# Mutating a minibinder against a RelE/StbE family toxin

The surface this binder covers runs from a strand, through a short loop, onto a helical face where aromatic side chains lie beside negatively charged glutamates. It belongs to a type II toxin-antitoxin system mRNA interferase toxin of the RelE/StbE family, from unclassified Candidatus Micrarchaeota.

Target sequence: MSEYSLEFALGWESCFEKLDKGIRERVWKKIQQLKVLPHSRHLRQGFDFFVSEVGQYRIAYKVDEQRKVKVVHFVGDHKEYDKWLGL

The starting minibinder, 66 residues long: SEEEERREREEAIRVLANILAELVAKGYFDVARQLKSEARREMEDKSSTARDLMRLLQSFYDKYLQ

Structure prediction before any mutation:
Amino acid sequence: MSEYSLEFALGWESCFEKLDKGIRERVWKKIQQLKVLPHSRHLRQGFDFFVSEVGQYRIAYKVDEQRKVKVVHFVGDHKEYDKWLGL
Amino acid sequence: SEEEERREREEAIRVLANILAELVAKGYFDVARQLKSEARREMEDKSSTARDLMRLLQSFYDKYLQ
């Protein structure tokens, strides 16, 4: 019931490729945990994403409740995340 | 029908994104770039269908991710 599958938005793989090799495993592990974790904090004021964190890195995803899917859209450090949001 | 083809194409694009994610998770970045290039050409080909794109995706999955 509370278990979700994962999907990835097209283009997410480029975000992952940019990550330092030493952090990729930690990020991937955190992403896999999203399948069973409660939804993280939801962004406010017109942003339609949930955000999870690994150190200085942010993972942004959407939740499709009908399909029981979390769709990962972005990963990056704090500065890249602010740019992605248009801040 | 055109609507059915559009839905099938959207599903194929979701499959593409997920295969790309699996490839990069395994460190297969050259393969992921190759798949992106081939999928783009397939999607730009006006004579190509969602079935053609799925066939390409299946071949990459079978070869690299089975």

All structures and outcomes here are computed predictions, with no binding measurements behind them.

In the starting model, the binder's first helix lays Leu16 and Ala17 against target Leu10, while binder Asn18 meets target Glu7 and Phe8. Further along, binder Leu20, Ala21, Val24 and Ala25 cover the target's Phe8, Trp12, Glu13, Phe16 and Trp28. The second helix brings binder Phe29, Arg33 and Lys36 to the target's Glu13, Ser14, Glu17 and Arg24.

Each trial mutates the baseline, meaning the best binder design so far, and is compared with it.

## Trial 1: p.Ala17Lys

Predicted affinity after p.Ala17Lys stands far below that of the baseline. Binder Ala17 rests its methyl group against Leu10 in the target's loop, and with lysine there the model finds no reliable binding arrangement. A long, charged side chain probably fits poorly so close to a hydrophobic leucine.

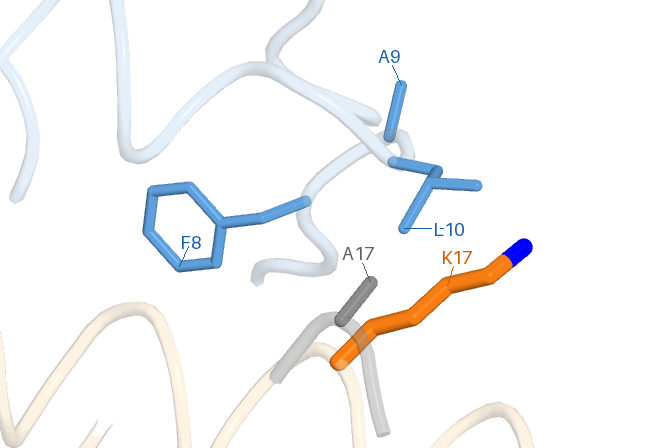
The p.Ala17Lys site, with the old side chain in gray, the new one in orange and target residues Phe8, Ala9 and Leu10 in blue. The close-ups each come from a single predicted structure, whose polar contacts are dashed; the description keeps to bonds found in a majority of the models.

## Trial 2: p.Leu20Val

Per the model, p.Leu20Val impairs recognition of the target. Valine still touches target Glu13, but neighboring contacts rearrange: binder Ala17 and Ala21 gain aromatic partners, while the losses include the salt bridge from binder Arg33 to target Glu17. Valine is shorter than leucine and less comfortable in a helix, so it may change how the binder sits.

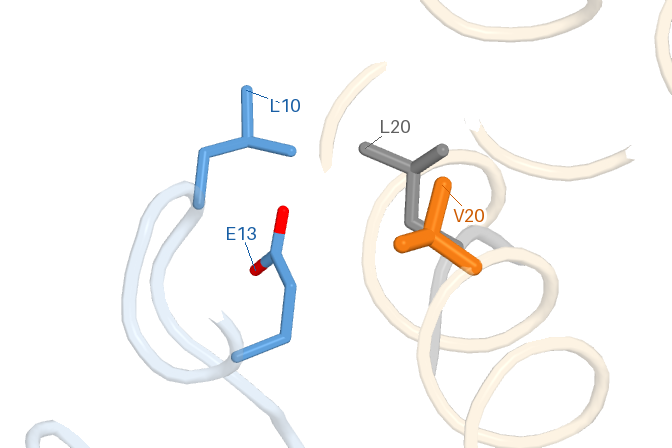
The p.Leu20Val mutation beside target Leu10 and Glu13.

## Trial 3: p.Val24Ser

In simulations of the complex, the p.Val24Ser variant is predicted to bind less favorably than the baseline. Binder Val24 lies against target Glu13 and Phe16. Serine keeps the Phe16 contact and hydrogen bonds to target Glu17, whose salt bridge passes from binder Arg33 to Lys36. The new bond may not repay the cost of partly burying a hydroxyl beside an aromatic ring.

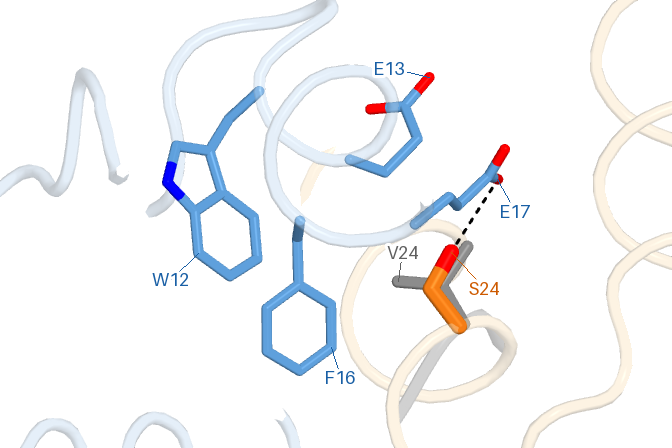
The p.Val24Ser mutation with target Trp12, Glu13, Phe16 and Glu17.

## Trial 4: p.Arg33His

Computed affinity after p.Arg33His stands above that of the baseline. On the binder's second helix, arginine forms a salt bridge with target Glu17, whereas histidine hydrogen bonds to that glutamate and rests against it. A compact ring may offer a closer fit with less flexibility to lose on binding. This variant becomes the baseline.

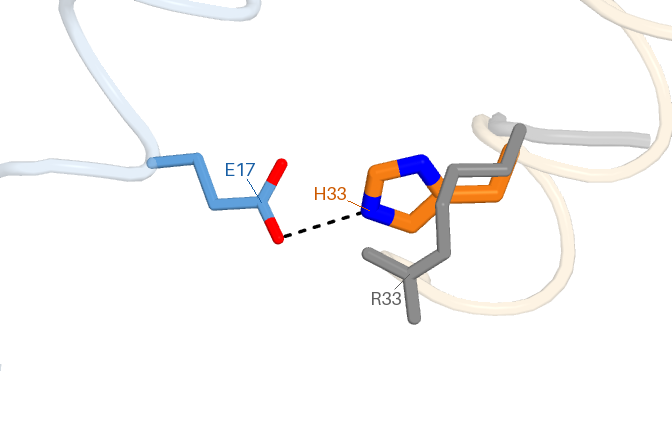
The p.Arg33His mutation next to target Glu17.

## Trial 5: p.Val24Ala

The model indicates that p.Val24Ala enhances recognition of the target. Alanine stays against target Glu13 but gives up target Phe16, which binder Phe29 now reaches. Binder Lys36 loses its packing against Glu13 while keeping the salt bridge. A smaller side chain that remains nonpolar plausibly lets the aromatic rings meet without serine's burial cost. The mutation joins p.Arg33His in the baseline.

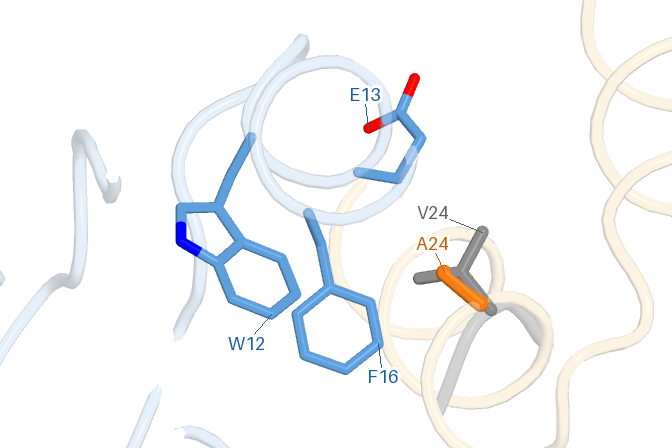
The p.Val24Ala mutation with target Trp12, Glu13 and Phe16.

## Trial 6: p.Leu20Pro

Modelled with the target, the p.Leu20Pro variant is expected to bind far less favorably than the baseline. Binder Leu20 leans on target Glu13, and the proline variant cannot be placed with confidence. Proline lacks the backbone amide hydrogen that a helix relies on, so it likely distorts the first helix in the middle of its binding face.

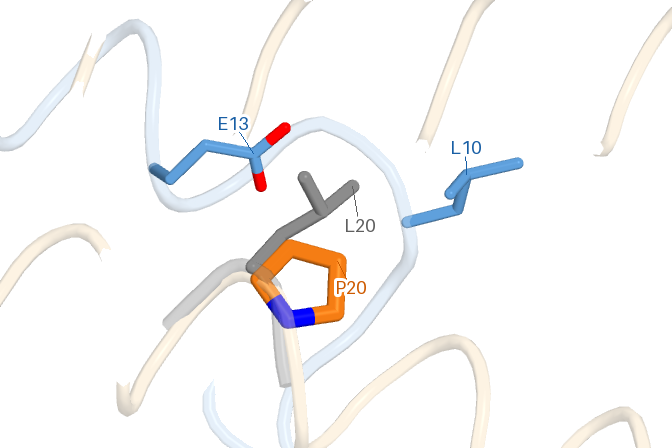
The p.Leu20Pro mutation beside target Leu10 and Glu13.

## Trial 7: p.Lys36Arg

Expected affinity after p.Lys36Arg is about level with that of the baseline. Arginine preserves lysine's salt bridge to target Glu13 but drops the hydrogen bond to target Ser14. This suggests that the hydrogen bond is dispensable, at least while the charges remain paired. The baseline keeps lysine.

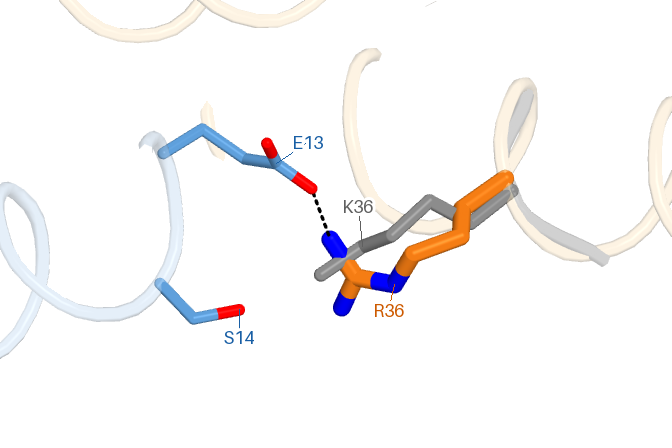
The p.Lys36Arg mutation with target Glu13 and Ser14.

## Trial 8: p.Ile13Val

Per the model, p.Ile13Val probably leaves recognition of the target intact. Binder Ile13, on the first helix, only grazes target Leu10, and valine does the same. Trimming a carbon at the rim of the interface appears to matter little, and isoleucine stays.

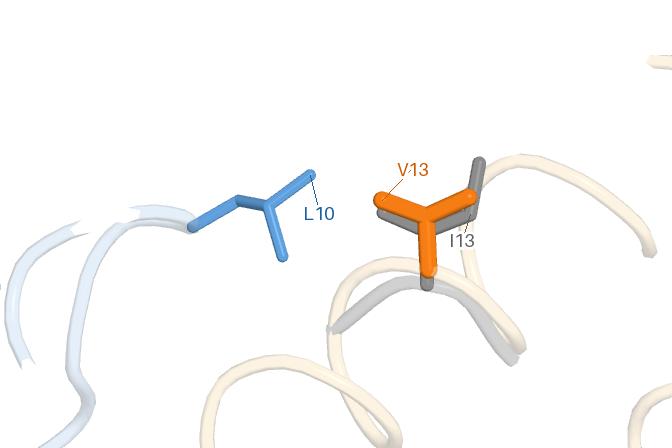
The p.Ile13Val mutation near target Leu10.

## Trial 9: p.Glu44Asn

In the simulated complex, the p.Glu44Asn variant is predicted to bind about as favorably as the baseline. Neither side chain makes lasting contact with the target from this spot on the second helix, which probably explains why removing the negative charge has so little effect. The mutation is not carried forward.

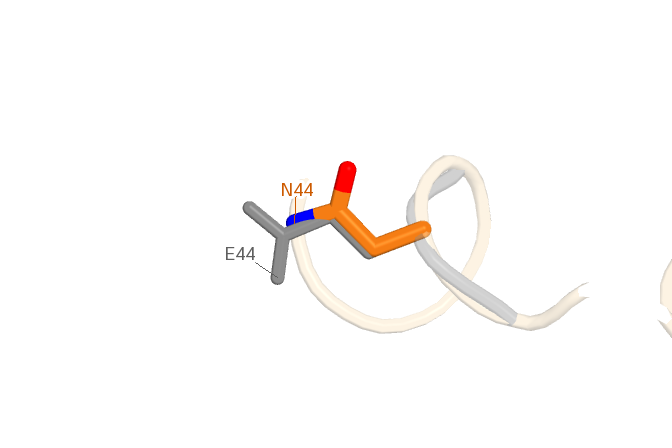
The p.Glu44Asn site, with no target residue close enough to draw.

## Trial 10: p.Lys26Met

Predicted affinity after p.Lys26Met roughly matches that of the baseline. Binder Lys26 directly follows the interface residue Ala25, yet it has no stable partner on the target, and neither does methionine. A hydrophobic side chain seems to add nothing without a surface to cover, so lysine remains.

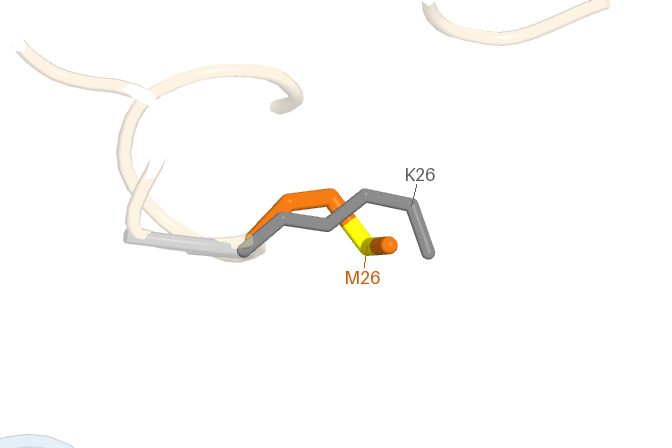
The p.Lys26Met site, with no target residue near enough to be shown.

## Trial 11: p.Asn18Lys

According to the model, p.Asn18Lys leaves recognition of the target largely unchanged. Binder Asn18 sits against target Glu7 and hydrogen bonds to the backbone of target Phe8, while lysine merely brushes target Leu6 and Phe8. The backbone bond looks valuable but may gain little over bonding to water. The baseline retains asparagine.

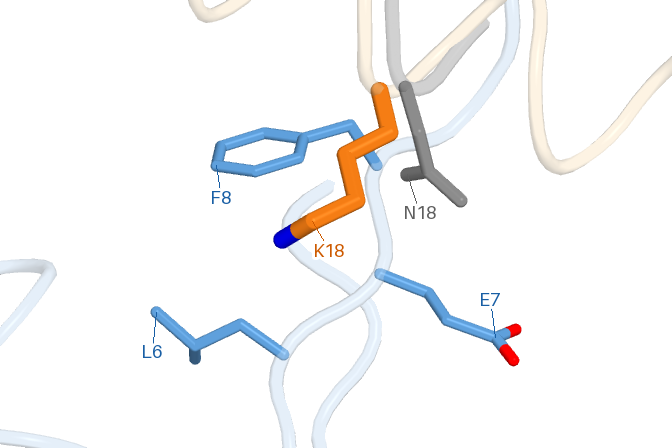
The p.Asn18Lys mutation with target Leu6, Glu7 and Phe8.

## Trial 12: p.Asn18Tyr

In simulations, the p.Asn18Tyr variant is predicted to bind less favorably than the baseline. Tyrosine lies against target Phe8 without asparagine's backbone bond or its contact with target Glu7. Elsewhere, binder Ala17 and Glu22 reach target Phe8 and Trp28 respectively, and binder Ala24 leaves target Glu13. Since lysine gives up the same bond without a predicted penalty, the likelier cause is a bulky ring nudging the helix.

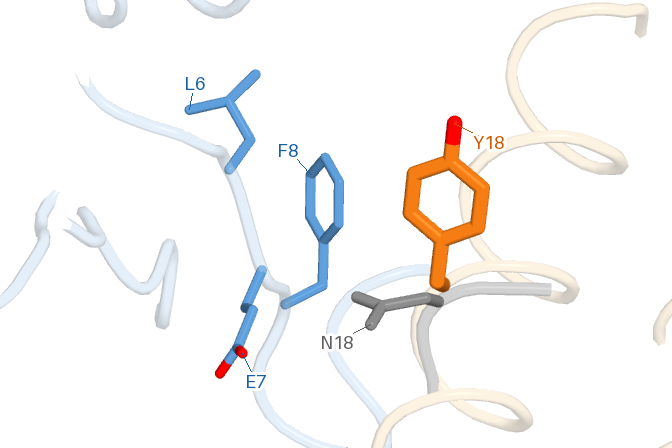
The p.Asn18Tyr mutation with target Leu6, Glu7 and Phe8.

## Trial 13: p.Ala21Phe

Computed affinity after p.Ala21Phe falls far below that of the baseline. Binder Ala21 nestles against target Phe8 and Trp12, and phenylalanine leaves the model without a convincing complex. Aromatic rings often pair well, but only where there is room, and alanine probably fills this space already.

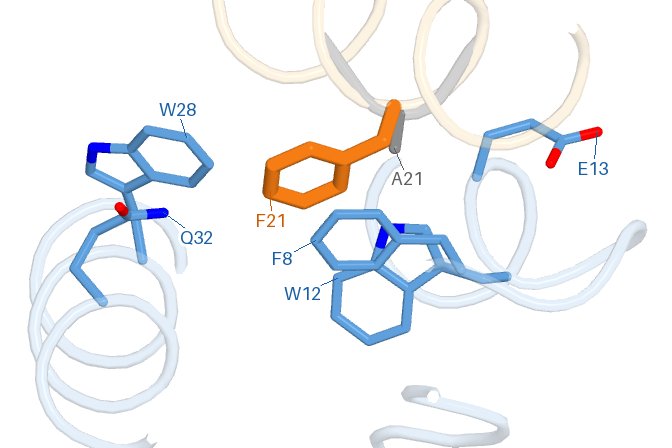
The p.Ala21Phe mutation among target Phe8, Trp12, Glu13, Trp28 and Gln32.

## Trial 14: p.Phe29Asn

Per the model, p.Phe29Asn severely impairs recognition of the target. The ring of binder Phe29 spans target Phe16, Glu17 and Arg24, whereas asparagine reaches only Glu17. A broad nonpolar face can cover both another ring and the carbon stems of charged side chains, which a small polar amide is unlikely to manage.

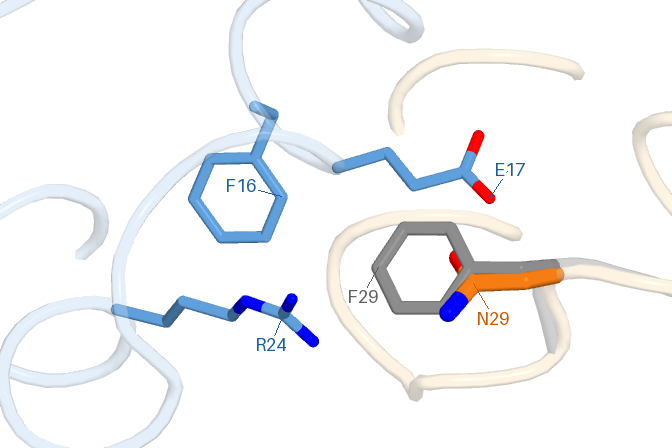
The p.Phe29Asn mutation with target Phe16, Glu17 and Arg24.

## Trial 15: p.Ala24Leu

In the modelled complex, the p.Ala24Leu variant is expected to bind far less favorably than the baseline. Leucine extends beyond alanine's contact with target Glu13 to target Phe16 and Glu17, and binder Ile13, Ala17 and Ala21 also gain partners. However, binder Phe29 loses target Phe16. Leucine may wedge between those rings, a reminder that added contacts need not mean a better fit.

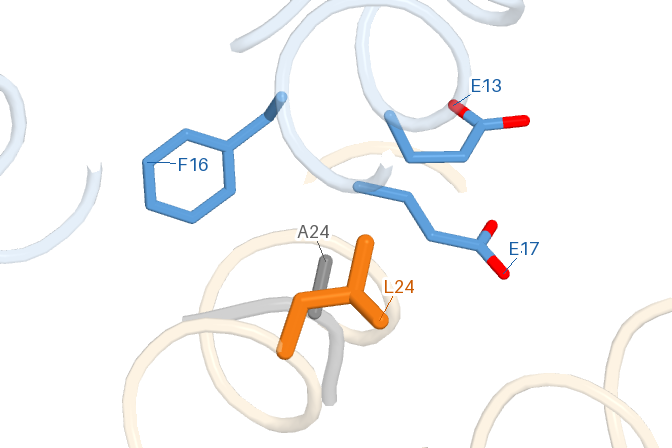
The p.Ala24Leu mutation with target Glu13, Phe16 and Glu17.

## Trial 16: p.Ala24Glu

Expected affinity after p.Ala24Glu stands far below that of the baseline. Alanine sits against target Glu13, and with glutamate no dependable bound structure emerges. The likely trouble is both size and charge, since a larger, acidic side chain enters a tight space next to the target's own glutamates.

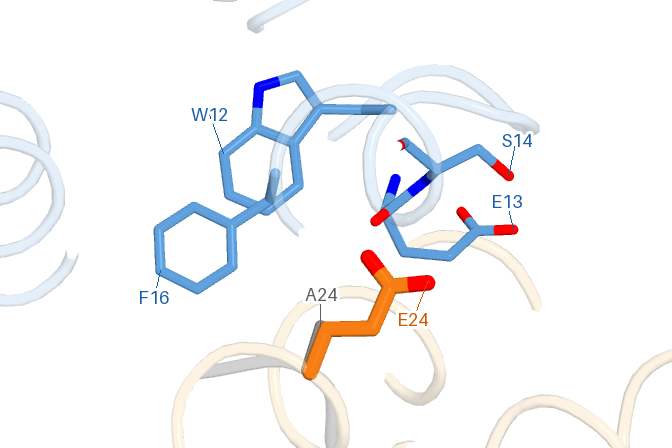
The p.Ala24Glu variant laid onto the earlier design's pose, with target Trp12, Glu13, Ser14 and Phe16.

## Trial 17: p.Ala21Lys

The model suggests that p.Ala21Lys greatly impairs recognition of the target. Where alanine fits against target Phe8 and Trp12, lysine leaves the binder's placement uncertain. Phenylalanine fares similarly despite very different chemistry, which points to size as the shared problem. Burying a charge may add to it.

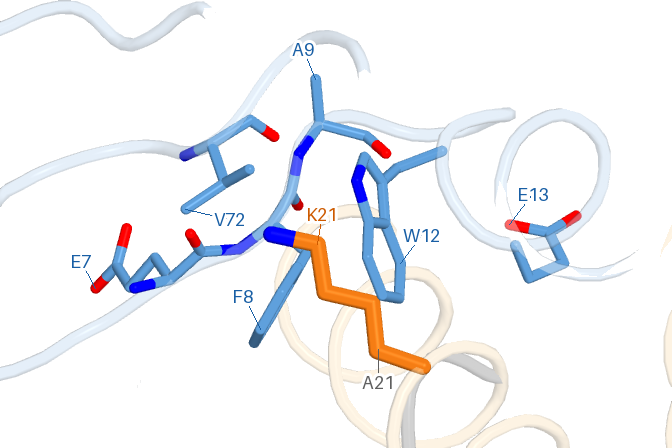
The p.Ala21Lys variant laid onto the earlier design's pose, with target Glu7, Phe8, Ala9, Trp12, Glu13 and Val72.

## The final design: p.Val24Ala/p.Arg33His

The best design overall carries p.Val24Ala/p.Arg33His. It is predicted to bind far better than the starting design, and its interface is modelled with confidence.

Final sequence: SEEEERREREEAIRVLANILAELAAKGYFDVAHQLKSEARREMEDKSSTARDLMRLLQSFYDKYLQ

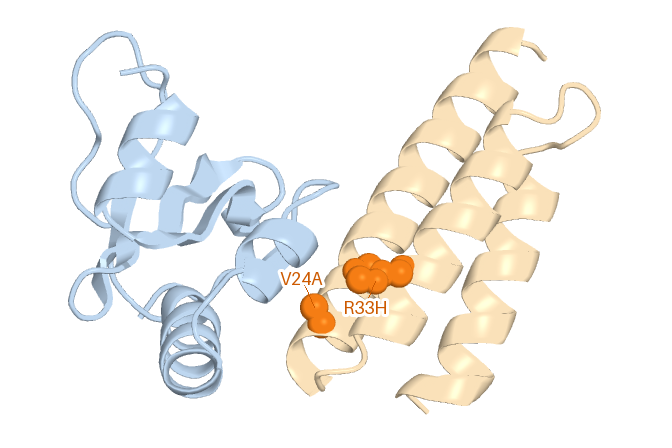
The whole final complex, with the target in pale blue, the binder in pale orange and the side chains changed by p.Val24Ala/p.Arg33His as orange spheres.

## What this target wants from a binder

The predictions favor a first helix that presents small, nonpolar side chains: binder Ala17 against target Leu10, Ala21 against target Phe8 and Trp12, and Ala24 against target Glu13. At binder position 24, alanine is preferred to the larger valine and leucine and to the polar serine and glutamate. Position 20 favors leucine over valine or proline. Binder Leu16 and Ala25 also touch the target, though neither is tested.

On the second helix, the predictions favor a large aromatic at binder position 29 to cover target Phe16, Glu17 and Arg24. Histidine is preferred to arginine at binder position 33, facing target Glu17, while either lysine or arginine at position 36 supplies a positive partner for target Glu13.

Binder positions 13, 26 and 44 tolerate the mutations tried, and position 18 accepts lysine but does worse with tyrosine. Above all, the predictions favor avoiding bulk or charge at binder positions 17, 21 and 24, proline within the first helix, and a small polar residue in place of Phe29.